# Mutating a minibinder against a Streptomyces DUF5133 protein

A cysteine sits among leucines and alanines, bordered by charged side chains, on a helical surface of a DUF5133 domain-containing protein from Streptomyces. This surface is the target of a 78-residue, three-helix minibinder. The structures and binding effects that follow, however plausible, are computed rather than measured.

Target sequence: MITPHTQVLRVLLARYAEACARLLEHDTAASRGFLRDTAHTLCVVTGTCGIKDALATADRLLATVATEQSDAAVRPDGASRDQAGQTLAV

Starting binder: GGSKHVKSFIKSFFKFSKDPRILRKLLLEMADIIEEILEIADDGDDEESEARLASLKAKAYEKIAKIIADIPDELLQQ

Folding the sequences together gives this model.
Amino acid sequence: MITPHTQVLRVLLARYAEACARLLEHDTAASRGFLRDTAHTLCVVTGTCGIKDALATADRLLATVATEQSDAAVRPDGASRDQAGQTLAV
Amino acid sequence: GGSKHVKSFIKSFFKFSKDPRILRKLLLEMADIIEEILEIADDGDDEESEARLASLKAKAYEKIAKIIADIPDELLQQ
């Protein structure tokens, strides 16, 4: 399981949102490439195979980061498992 | 122009909400349309493809507006 920094996820989400807006404004080979690149990066960072899964995973990770800031425990060993708030190591 | 307002909304949405779930919801809804736009763009550059792309973009604009309208006012204050 990949656990990227919160700032990285926020930047990538913002870039994907910008890429979508660019495509809607000016549909060109450049804007399509930018969109594909940002979507691919999100997939890589989230460890998913599609942009929908990447977006859902990023959302979950960012929700967990809010908890991470309040707990120095750095997530209860969820490195290779889902982080749906299971209390494996509270 | 709708497209300029969409870009402004997306950027404000991320900055404005500070809640990535709202941003993710917007992007998830757009992803289907965006993937379809990319598929058509790969098919070709003829006039039929351009007309279909324009239709999909209009659908994307409308969907974004609906999602933003559904955001609870409490989240918009953040």

Each mutant is built on, and compared with, the baseline: the best design so far.

## 1. Mutant I37D

Checked in silico, I37D looks like a downgrade. Ile37, on the binder's second helix, packs against target Leu23, whereas the mutant has no reliable docked position. A short, charged aspartate is probably a poor partner for leucine.

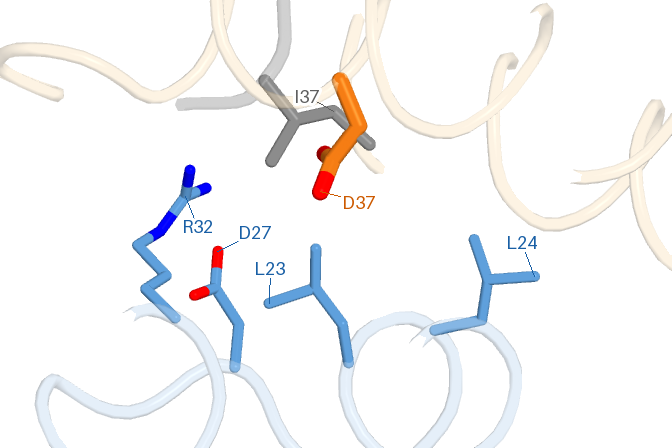
I37D beside target Leu23, Leu24, Asp27 and Arg32, with the old side chain gray, the new one orange and target residues blue. The close-ups each come from a single predicted structure, whose polar contacts are dashed; the discussion ignores those that don't recur across predictions.

## 2. Mutant F14V, R21E, M30E

With F14V, R21E and M30E, predicted binding goes down. Binder Phe14 and Arg21 only graze the target, while Met30 rests on target Cys20. The mutant cannot be placed with confidence. A charge against the cysteine is a plausible cause, though the mutations are not separated.

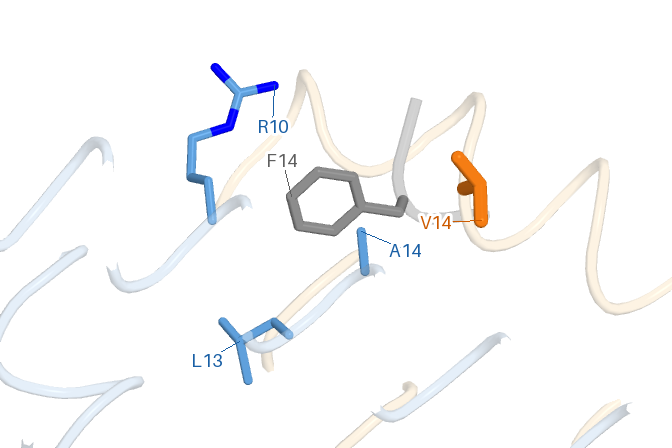
F14V with target Arg10, Leu13 and Ala14.

## 3. Mutant F14R, A41I

F14R with A41I likely makes a tighter binder. On the first helix, Phe14 merely brushes target Ala14, but arginine forms salt bridges with target Glu18 and Glu25 and packs on Ala21, despite the like charge of Arg22 nearby. Binder Ile41 touches target Arg32, as alanine does. The salt bridges may explain the gain, and both mutations enter the baseline.

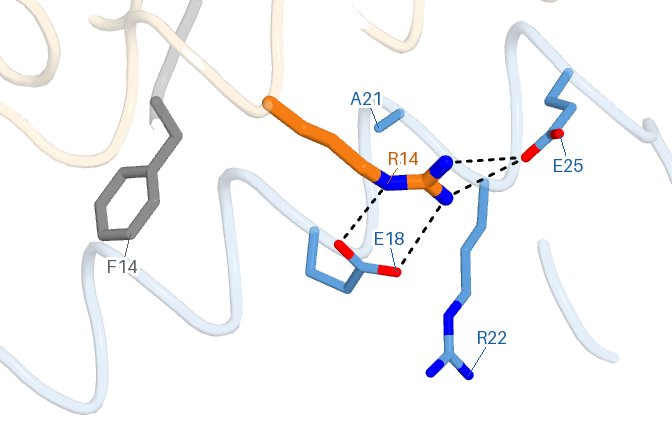
F14R, with the old binder laid onto the new pose, near target Glu18, Ala21, Arg22 and Glu25.

## 4. Mutant E35Q, L38Y

Swapped into the baseline, E35Q and L38Y impair predicted binding. Binder Gln35 keeps the glutamate's packing on target Ile51 and Lys52. Tyrosine at 38 retains target Arg36 but loses Leu35, as does binder Ile34. The ring may fit this spot less well than leucine.

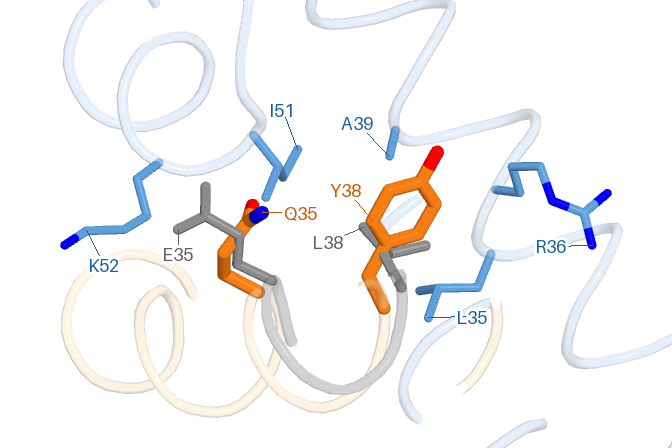
L38Y and E35Q with target Leu35, Arg36, Ala39, Ile51 and Lys52.

## 5. Mutant I10Y, I41E, L53D

In the model, I10Y, I41E and L53D together look like a step backward. Binder Ile10 packs on target Ala21, Leu24 and Glu25, but tyrosine finds no lasting contact. Neither new acid pairs with target Arg32. The binder shifts, and its Arg14 loses the bridge to target Glu25. Any of the mutations could be responsible.

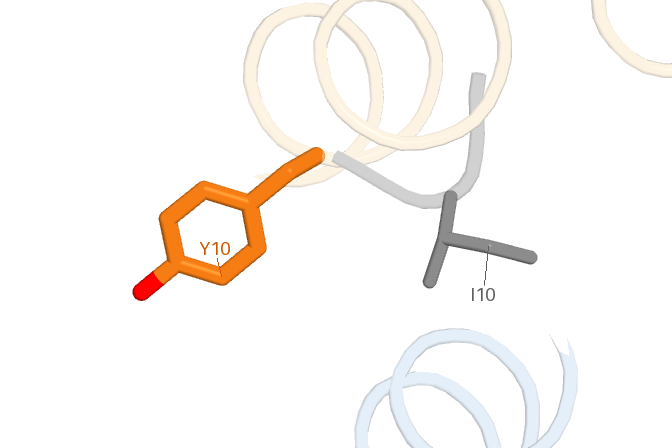
I10Y, with the old binder laid onto the new pose and no target residue close enough to draw.

## 6. Mutant K57A

If K57A is made, predicted binding falls. Lys57, on the binder's third helix, lays its hydrocarbon stem on target Leu24 and pairs its charge with Asp27. Alanine does neither, and new packing elsewhere evidently fails to compensate.

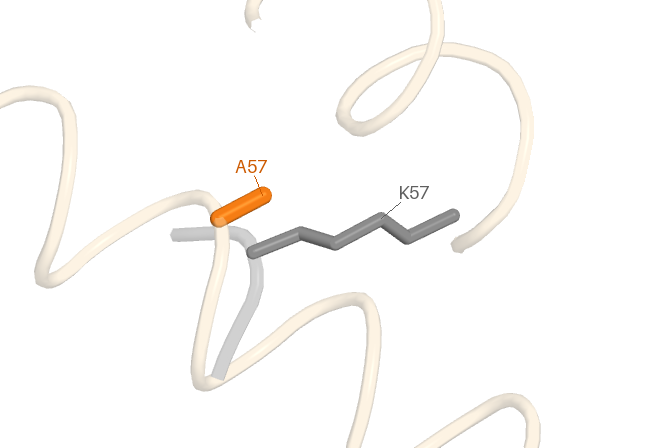
K57A, with the old binder laid onto the new pose and no target residue within drawing range.

## 7. Mutant G1L, I64M

G1L with I64M likely leaves the binder neither tighter nor looser. At the binder's tip, Gly1 skims target His26 and leucine holds no contact. Residue 64 only grazes target Leu24 in either form. Both positions seem peripheral, and the baseline stands.

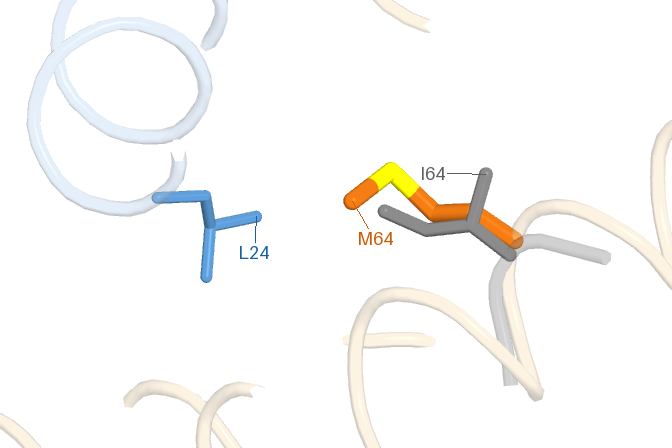
I64M beside target Leu24.

## 8. Mutant L23R

Introduced into the baseline, L23R boosts predicted binding. Leu23, on the binder's second helix, touches only target Leu13, while arginine also reaches Ala14 and Ala17. No salt bridge appears, so the benefit probably comes from the longer side chain covering more nonpolar surface. The mutation is kept.

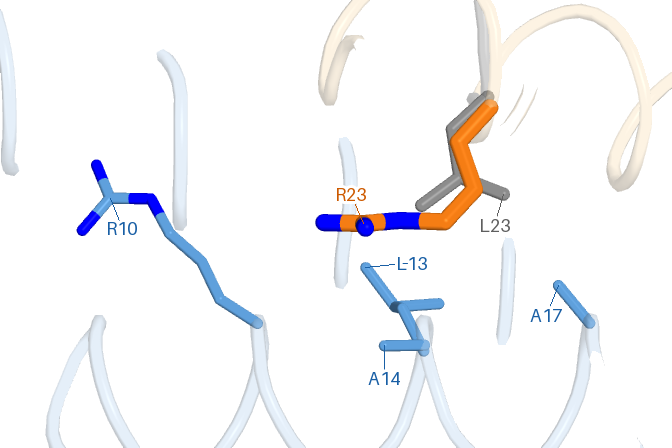
L23R with target Arg10, Leu13, Ala14 and Ala17.

## 9. Mutant L27H, E35K, L38I

Checked by computation, L27H, E35K and L38I look like a wash. Binder Leu27 spans target Leu13, Tyr16, Ala17 and Leu55, whereas histidine keeps only Tyr16. Ile38 keeps only target Leu35, and Lys35 still touches Ile51. Binder Arg23 trades its alanine contacts for a salt bridge to target Asp59, perhaps offsetting the lost packing. The baseline is unchanged.

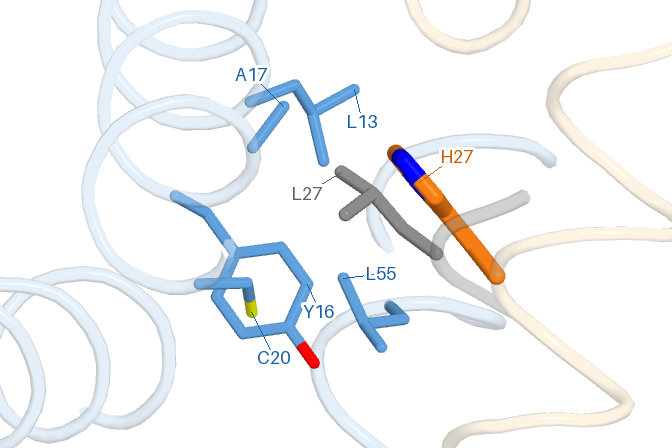
L27H with target Leu13, Tyr16, Ala17, Cys20 and Leu55.

## 10. Mutant R23K, I41F

With R23K and I41F, predicted binding drops sharply. In the baseline, Arg23 covers target Leu13, Ala14 and Ala17, and Ile41 meets target Arg32. The mutant yields no dependable complex, so the contacts cannot show whether the lysine, the bulky ring or both are at fault.

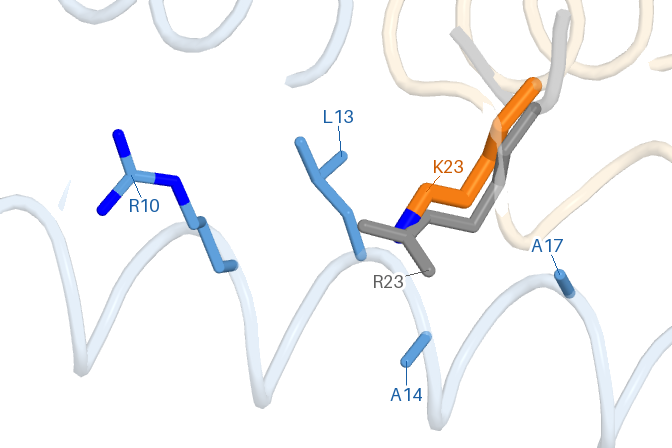
R23K with target Arg10, Leu13, Ala14 and Ala17.

## 11. Mutant K7R, L53M

K7R with L53M is expected to tighten binding. Binder Lys7 grazes target Glu25, and arginine has no stable partner. On the third helix, Leu53 hardly reaches target Asp27 and Arg32, but methionine packs against Arg32. Its flexible chain may suit the arginine's stem, though binder Met30 also regains target Cys20. Both mutations are carried forward.

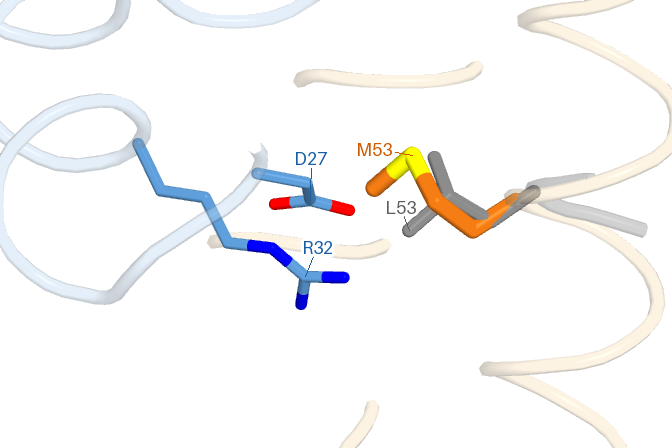
L53M with target Asp27 and Arg32.

## 12. Mutant P20E, D32P

Placed in the baseline, P20E and D32P leave predicted binding about the same. Binder Pro20 has no consistent contact, while glutamate forms a salt bridge with target Arg10. Proline at 32 gives up the aspartate's bridge to target Lys52. Gain and loss may cancel, and neither mutation is kept.

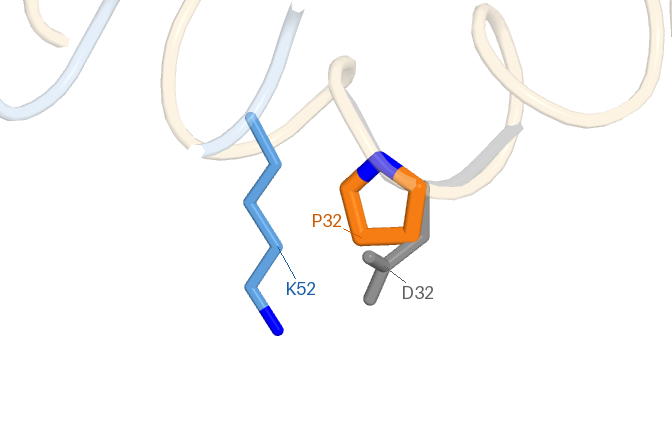
D32P beside target Lys52.

## 13. Mutant M30L, Y61W

In silico, M30L with Y61W looks like a poorer binder. Leu30 preserves the contact with target Cys20. Tryptophan at 61 packs on target Ala21 and Leu24 but lacks the tyrosine's hydrogen bond to the Leu24 backbone. The binder shifts and its Ile10 loses its contacts, suggesting that the larger ring crowds the first helix.

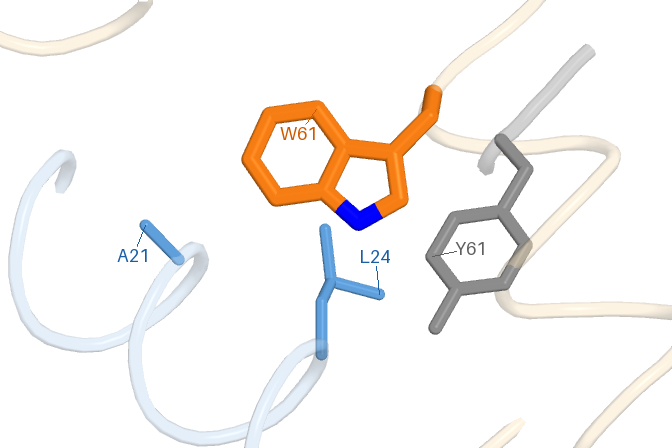
Y61W with target Ala21 and Leu24.

## 14. Mutant L38A, E50H

If L38A and E50H are made, predicted binding falls steeply. Binder Leu38 nestles among target Leu35, Arg36, Ala39 and Ile51, and alanine holds none of them. Binder Glu50 bridges to target Arg32, whereas histidine hydrogen-bonds to Asp27. Both the lost packing and the lost charge pair could contribute.

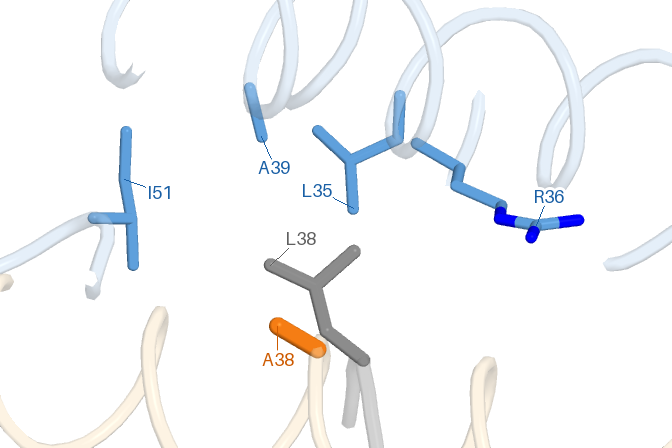
L38A with target Leu35, Arg36, Ala39 and Ile51.

## 15. Mutant L28V, M30F, L38A

L28V, M30F and L38A likely make a far looser binder. Valine at 28 touches target Asp59 instead of Leu55, phenylalanine at 30 loses target Cys20, and Ala38 again falls short. A second large loss involving L38A points toward that position, although the mutation is never tested alone.

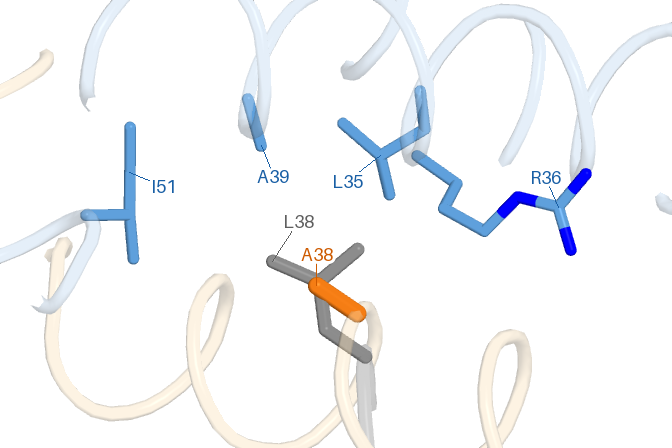
L38A in this mutant, with target Leu35, Arg36, Ala39 and Ile51.

## 16. Mutant G2P, S55E, Y61F

Swapped into the baseline, G2P, S55E and Y61F improve predicted binding. Binder Pro2 newly brushes target Glu25, and residue 55 has no steady contact before or after. Phe61 keeps the packing on target Leu24 without the backbone hydrogen bond, which therefore seems dispensable. The contacts do not explain the gain. All three mutations are kept.

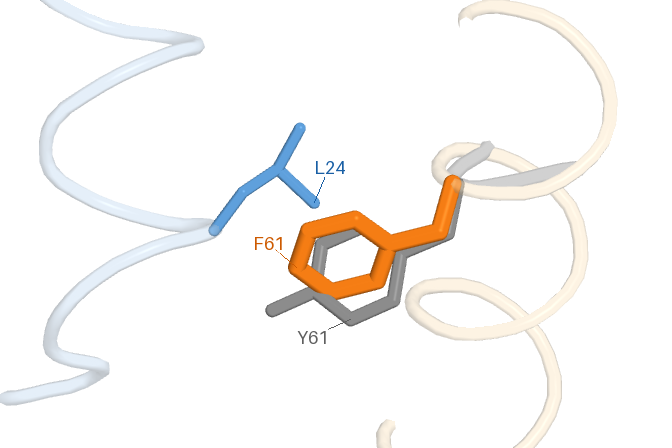
Y61F beside target Leu24.

## The resulting binder

Mutant 16 is the best design overall, carrying G2P, K7R, F14R, L23R, A41I, L53M, S55E and Y61F. It is predicted to bind far better than the starting design, with a confidently modelled interface.

Final binder: GPSKHVRSFIKSFRKFSKDPRIRRKLLLEMADIIEEILEIIDDGDDEESEARMAELKAKAFEKIAKIIADIPDELLQQ

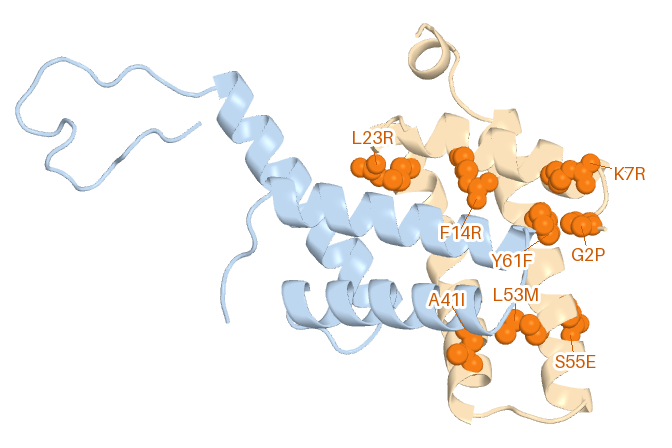
The whole final complex, with the target pale blue, the binder pale orange and side chains that differ from the start as orange spheres.

## What this target wants

The predictions favor a nonpolar core along the binder's second helix: methionine at 30 and isoleucine at 34 against target Cys20, isoleucine at 37 against Leu23, and leucine at 38 among Leu35, Arg36, Ala39 and Ile51. Binder Ile10 and Phe61 cover target Leu24 from the flanking helices.

Around this core, they favor long side chains. Single mutations support binder Arg23, lying across target Ala14 and Ala17, and binder Lys57, joining target Leu24 and Asp27. Combined mutations suggest arginine at 14 for target Glu18 and Glu25, and isoleucine at 41 and methionine at 53 for target Arg32.

The models argue against aspartate at binder position 37 and alanine at 57. With less certainty, because other mutations accompany them, they also disfavor alanine at 38, glutamate at 30 or 41, aromatic rings at 10, 30, 38 or 41, and tryptophan at 61.